Editing an antibody against an archaeal HTH AsnC-type protein

The starting design is an antibody Fv that sits on a largely helical patch of an archaeal HTH AsnC-type domain-containing protein. Its structures and outcomes are all computed, so statements about binding are predictions with no measurements behind them.

Target: MMDDIDERILQALKENARMTYVDIGRAVGLSEGAVRNRIQALLDSGVIRRFTIEVATSVRVRALIMISVDPSTPTHAVSEAVGRMKVVERIYEITGEYDIAAVVASPSIEGVNRCIEEIRCIEGVERTNTMIVLRTL

Starting design: VH: QVQLQQSGPELEKPGASVKISCKASGYTFTSFSMNWVKQSHGKSLEWIGLINPRDGETSYNQKFRGKATLTVDKSSSTAYMDLLSLTSEDSAVYFCARSQKVLLTLKYWGSGTPVTVSS VL: DIELTQSPAIMSASPGEKVTMTCSASSSVKGIHWYQQKSGTSPKRWIYDTSVLSSGVPGRFSGSGSGNSYSLTISSVEAEDDATYYCQQGKDDTLTFGSGTKVEIK

The two are predicted to dock like this:
Amino acid sequence: MMDDIDERILQALKENARMTYVDIGRAVGLSEGAVRNRIQALLDSGVIRRFTIEVATSVRVRALIMISVDPSTPTHAVSEAVGRMKVVERIYEITGEYDIAAVVASPSIEGVNRCIEEIRCIEGVERTNTMIVLRTL
Amino acid sequence: QVQLQQSGPELEKPGASVKISCKASGYTFTSFSMNWVKQSHGKSLEWIGLINPRDGETSYNQKFRGKATLTVDKSSSTAYMDLLSLTSEDSAVYFCARSQKVLLTLKYWGSGTPVTVSS
Amino acid sequence: DIELTQSPAIMSASPGEKVTMTCSASSSVKGIHWYQQKSGTSPKRWIYDTSVLSSGVPGRFSGSGSGNSYSLTISSVEAEDDATYYCQQGKDDTLTFGSGTKVEIK
């Protein structure tokens, strides 16, 4: 069970994942060892899914690709196939006009176009609609 | 309706070469890769290689490098496999099969071309 | 190069029995595809991406697994299931087949 101290640890890590366990402990009133044990428990339970980095690149093109799936094909089969593509950063299975939203990133527009062509060849894909991201805030 | 129509049975002598064909219809030929698969005496399946018809790029099972050569003719939507320097170990049924590029799964198969090498 | 080892090589079953066959990879793979082949015919894709049944495949078939270990299960075999089943993986435009599991229905 996650308590108030765990929530405070999570908030500190959201602001700076490189905080030392000693510094987190000062912030929340715990020893280094107690912080380490709580973070390990949060990882083991899946509350913390992963640590990652965010990088800035001035040459990366990002797009949102909306995908409709033929009714006879399981949507998750298409989303799994799309997820194997290296340029795909995130996938959402959604409701409404489309069934899948994929966030893709490529060094170039040509890379986005190749991704679109490959997605259209995936078994079960009916239509795609692509929106180029102009800015990320 | 996707169809892969393979050329007929071949009977050859050791040391000869043979070229077998796989004519594709019912889909955009350049959008999918064509694979070749060997099966000896109803034994296990062995992947030989694939060719991307758009640019002619090939990928081979290392076992078949120097034995098999894959080509395509985009104007006739036909894939070809040349088998060189035939031996009795090349006697098999050879299938063409279309792969989906992302999952590399073989949904559509030709009916197979038997090749018999006898002295 | 990734090797796929299928087990058992041959099995017998009576109609109504549950059967399970395995496909073990020499290193971790993202998923496995399965093919059914009857004597004198081309293989048919049966299950793709580990667990997705191809169109027309009966619901008694299922696939599962992850990493190095995958399986195909028939919950209640029928006479028409008499065939050889092959697993296959693909990575970087390179494909590998397993050696096959022959299922004989008595």

Numbering is sequential along each chain. Antibody residues are marked heavy or light; unmarked residues belong to the target.

In CDR-H3, heavy V102 rests on A81, M85 and I122, and heavy L103 on A81 and R84. Heavy K107 and light R45 form salt bridges with E123. Light D49, in CDR-L2, pairs with R84 but lies near the like-charged E80. This design is the current lead until another outranks it.

Q: Heavy N52 (CDR-H2) has no steady contact, heavy K107 pairs with E123, and light K30 (CDR-L1) makes a backbone hydrogen bond with R84. What follows from heavy N52D/K107E with light K30R?

A: Predicted affinity decreases sharply, and no reliable pose emerges. Putting an acid opposite E123 probably turns attraction into repulsion, though the other edits may contribute.

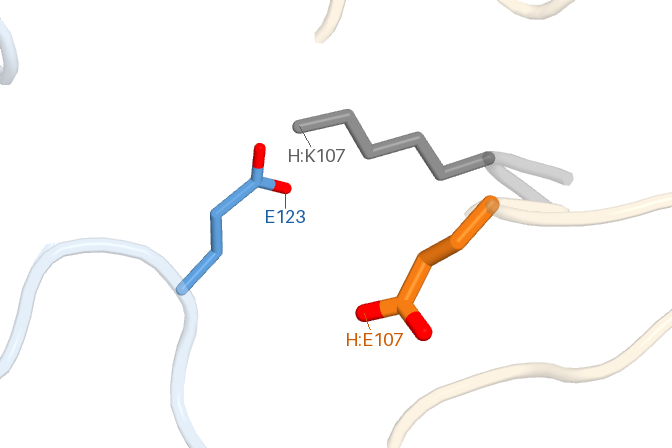
Heavy K107E beside E123, with the old side chain gray, the new one orange and target residues blue. Here and below, any dashes link polar atoms that lie close in one sampled model; a bond that most other predictions lack is treated as absent in the text.

Q: Heavy S31 (CDR-H1) grazes C121, heavy Q100 (CDR-H3) brushes C121, I122 and E123, and framework residue light Y48 lies against E123. What about heavy S31I/Q100H with light Y48W?

A: The modelled interface improves, and this becomes the current lead. Heavy I31 covers E117, E118 and C121. Heavy H100 packs against E118, C121 and I122 and hydrogen-bonds to the E118 backbone. Light W48 meets T73 and hydrogen-bonds to E123. Nearby, heavy K101 gains a salt bridge with E118, while heavy L103 slips off A81 and R84. Fuller packing plausibly explains the gain, but the edits share the credit.

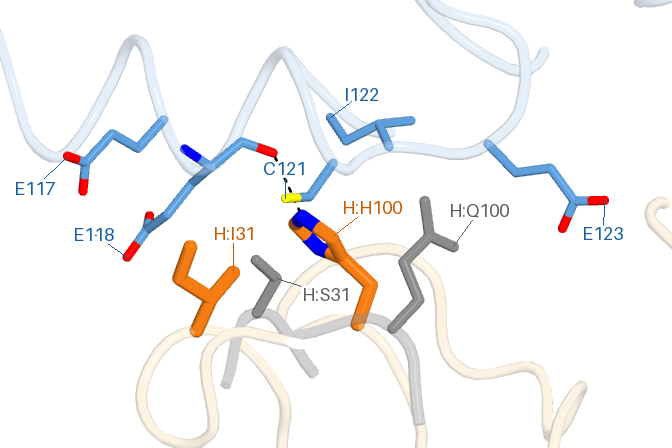
Heavy Q100H/S31I with E117, E118, C121, I122 and E123.

Q: Heavy F32 touches C121, heavy H100 holds the E118 backbone, heavy V102 nestles among A81, R84, M85 and I122, and heavy K107 pairs with E123. How does heavy F32V/H100M/V102W/K107I fare?

A: The predicted loss is large, with no dependable pose. Methionine and isoleucine cannot reproduce those polar bonds, and tryptophan may crowd the valine's site.

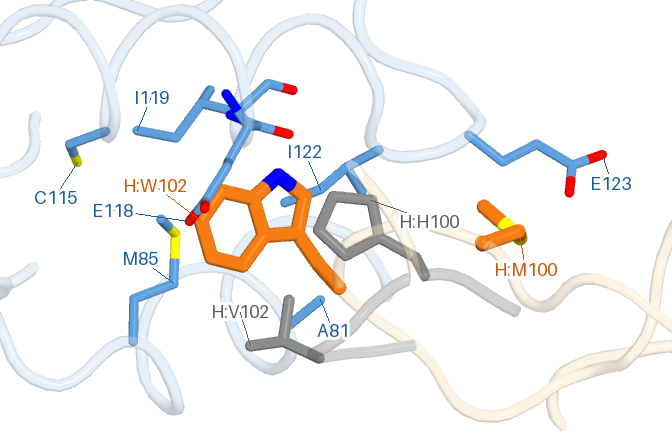
Heavy V102W/H100M laid onto the earlier design's pose, with target residues including A81, M85, E118 and I122.

Q: Heavy H100 and heavy K101 engage E118, while heavy K107 and light W48 engage E123. What happens with heavy H100Q/K101P/K107A and light W48Y?

A: This design is predicted to bind far more weakly, and its placement is uncertain. Removing both lysines likely costs their salt bridges, and proline may distort the loop.

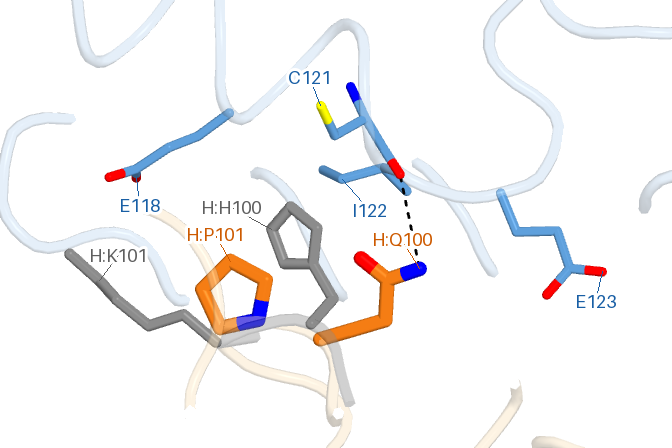
Heavy H100Q/K101P with E118, C121, I122 and E123.

Q: Light D49 now rests against A77. What does light D49Y do alone?

A: Predicted affinity increases, and the edit joins the current lead. The tyrosine lies on H76 and A77 and hydrogen-bonds to E80. A neutral ring with a hydroxyl seems to suit this helix better than a short acid near a glutamate.

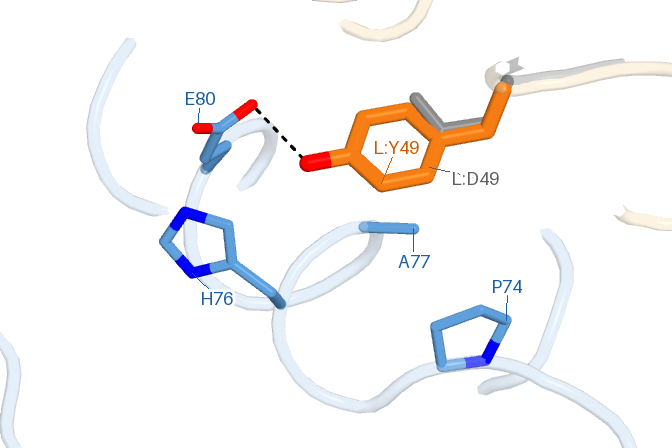
Light D49Y with P74, H76, A77 and E80.

Q: Heavy R54 (CDR-H2) pairs with E118 but presses against the like-charged R114. What is the effect of heavy R54H?

A: Predicted affinity is essentially unchanged, so the current lead stays. Histidine keeps the packing and hydrogen-bonds to R114, which may just offset the lost salt bridge.

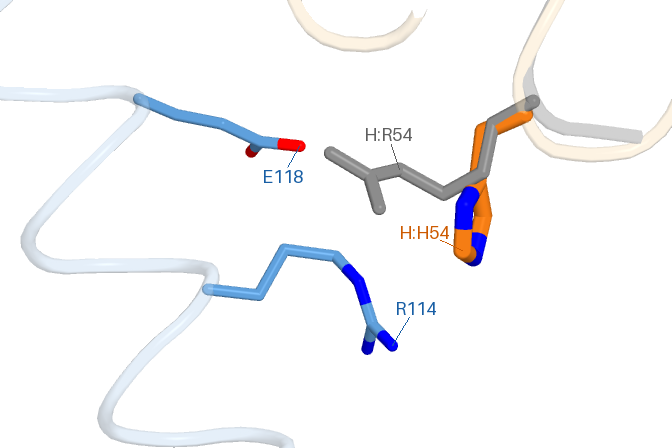
Heavy R54H with R114 and E118.

Q: Heavy I31 and heavy F32 cover C121, heavy K107 pairs with E123, and light V52 (CDR-L2) touches P74. What comes of heavy I31M/F32L/K107Y with light V52L?

A: The modelled interface deteriorates severely, leaving no trustworthy pose. Altered packing and the missing lysine charge are both possible causes.

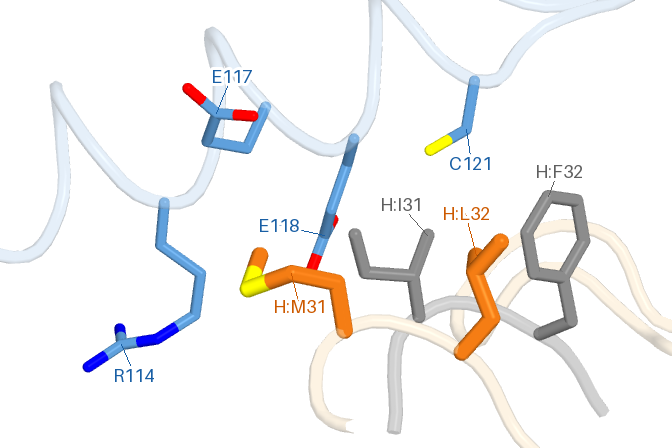
Heavy I31M/F32L with R114, E117, E118 and C121.

Q: Heavy I31 and heavy H100 both meet E118 and C121, and heavy V102 sits between A81 and I122. How does heavy I31Y/H100L/V102L compare?

A: It brings a steep predicted loss and no settled pose. Leucine lacks histidine's hydrogen-bonding ability, and the larger neighbors may fit poorly.

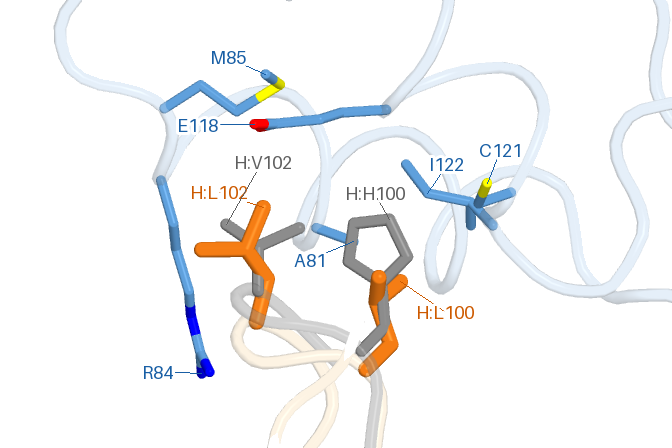
Heavy V102L/H100L with A81, R84, M85, E118, C121 and I122.

Q: Heavy I31 and heavy H100 still lie on E118 and C121, and light V52 on P74. What about the set heavy I31V/H100Q with light V52F?

A: Predicted affinity decreases greatly, and the pose is unresolved. Valine and glutamine may cover the C121 helix less fully, although the phenylalanine could also be responsible.

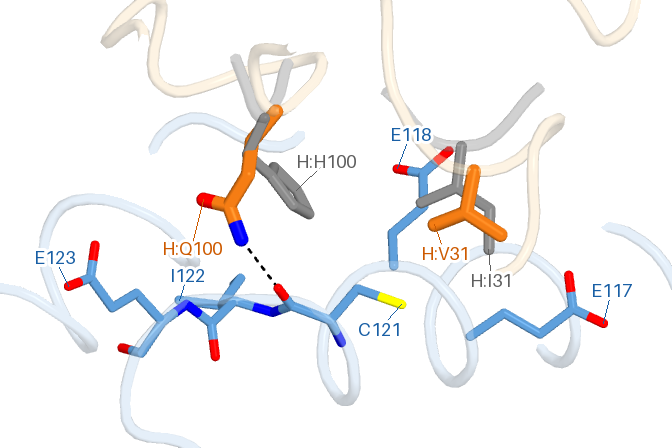
Heavy H100Q/I31V with E117, E118, C121, I122 and E123.

Q: Heavy V102 contacts A81, R84, M85 and I122, with a backbone hydrogen bond to R84. What does heavy V102L do by itself?

A: The design is predicted to bind more weakly. Leucine keeps the hydrogen bond and most of the packing but loses I122, and light Y49 leaves H76. This site appears to prefer valine's compact shape.

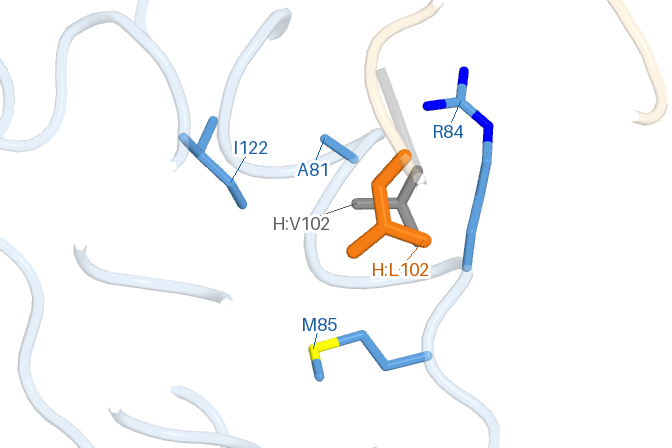
Heavy V102L with A81, R84, M85 and I122.

Q: Heavy H100 bonds to the E118 backbone, light K30 and light Y49 meet E80, and light W48 spans T73 and E123. What follows from heavy H100Q with light K30R/W48Y/Y49D?

A: A large predicted loss follows, without a credible pose. Most of these edits reverse earlier ones, probably giving up their packing and hydrogen bonds.

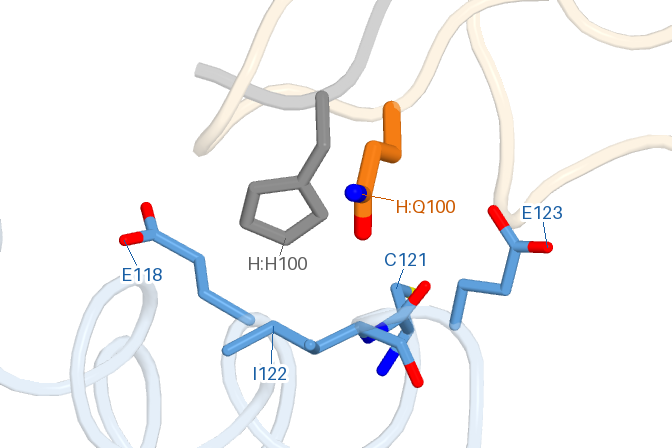
Heavy H100Q with E118, C121, I122 and E123.

Q: Heavy R54 and heavy K107 pair with E118 and E123 respectively, while light K30 and light Y49 contact E80. How does heavy R54L/K107L with light K30R/Y49H fare?

A: The modelled interface deteriorates. Light R30 gains a salt bridge with E80, but heavy L54 only leans on R114, heavy L107 hardly reaches E123, and light H49 keeps just A77. The new charge pair apparently cannot repay the polar bonds lost.

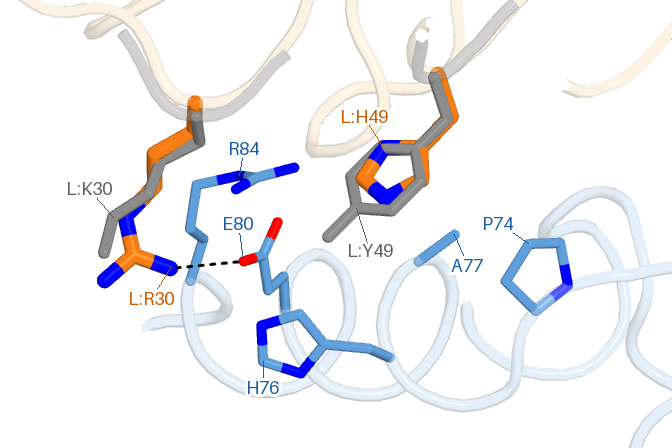
Light Y49H/K30R with P74, H76, A77, E80 and R84.

Q: Heavy F32 touches C121, heavy L103 skims A81, I122 and E123, light Y49 bonds to E80, and light V52 meets P74. What happens with heavy F32N/L103F and light Y49W/V52P?

A: Predicted affinity decreases markedly. Heavy F103 and light W49 both settle on P74 and A77, and light P52 meets S72. However, the E80 hydrogen bond disappears, heavy N32 makes no steady contact, and heavy I31 and heavy R54 leave E118 and R114 respectively. The added rings may pull the antibody away from that helix.

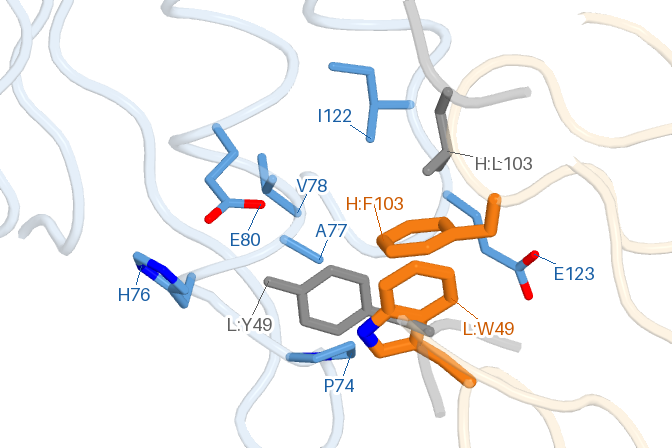
Light Y49W and heavy L103F with target residues including P74, A77, V78 and E80.

Q: Heavy R54 contacts R114 and E118, whereas heavy N52, heavy G56 and light G90 (CDR-L3) make no steady contact. What comes of heavy N52D/R54H/G56R with light G90A?

A: There is a predicted gain, and this becomes the current lead. Heavy H54 hydrogen-bonds to R114, as does the backbone of heavy T30, although heavy K101 now sits near that like charge. The other edited residues still make no steady contact. Since heavy R54H alone was neutral, they may help shape the loops, but the contacts do not settle this.

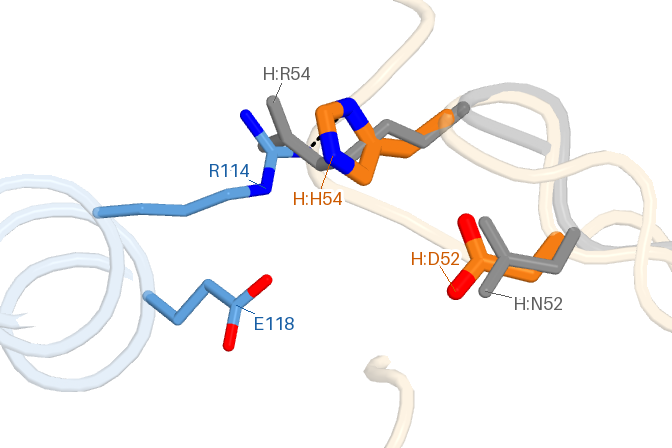
Heavy R54H/N52D with R114 and E118.

That last design is the best overall and is predicted to bind far more tightly than the start. It carries heavy S31I/N52D/R54H/G56R/Q100H and light Y48W/D49Y/G90A.

Final design: VH: QVQLQQSGPELEKPGASVKISCKASGYTFTIFSMNWVKQSHGKSLEWIGLIDPHDRETSYNQKFRGKATLTVDKSSSTAYMDLLSLTSEDSAVYFCARSHKVLLTLKYWGSGTPVTVSS VL: DIELTQSPAIMSASPGEKVTMTCSASSSVKGIHWYQQKSGTSPKRWIWYTSVLSSGVPGRFSGSGSGNSYSLTISSVEAEDDATYYCQQAKDDTLTFGSGTKVEIK

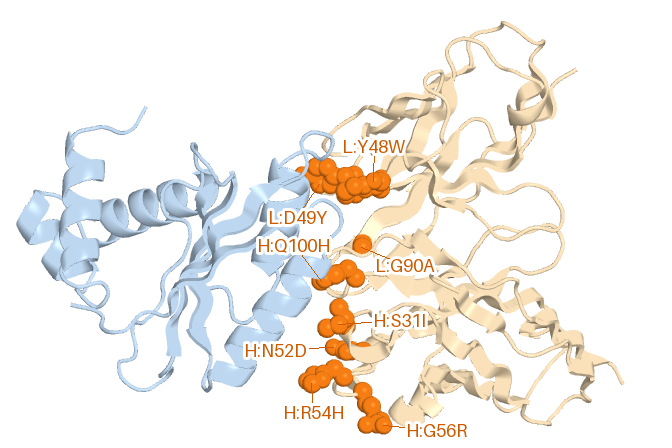
The final complex, with the target pale blue, the binder pale orange and side chains that differ from the start as orange spheres.

The predictions favor snug packing bordered by polar partners for the target's glutamates. The clearest evidence, from single edits, supports a compact valine at heavy 102, among A81, M85 and I122, and a tyrosine at light 49, lying on A77 and bonding to E80.

Grouped edits suggest covering C121 with heavy I31 and heavy F32, and keeping heavy H100 for its packing and its bond to the E118 backbone. They also favor positive charges at heavy 101, facing E118, and heavy 107, facing E123, where light R45 and the broad ring of light W48 add contact. Near R114, heavy H54 offers a hydrogen bond, though no advantage by itself.

The predictions argue against acids facing E80 or E123, larger side chains at heavy 102, and trading heavy H100 or heavy K107 for hydrophobic residues.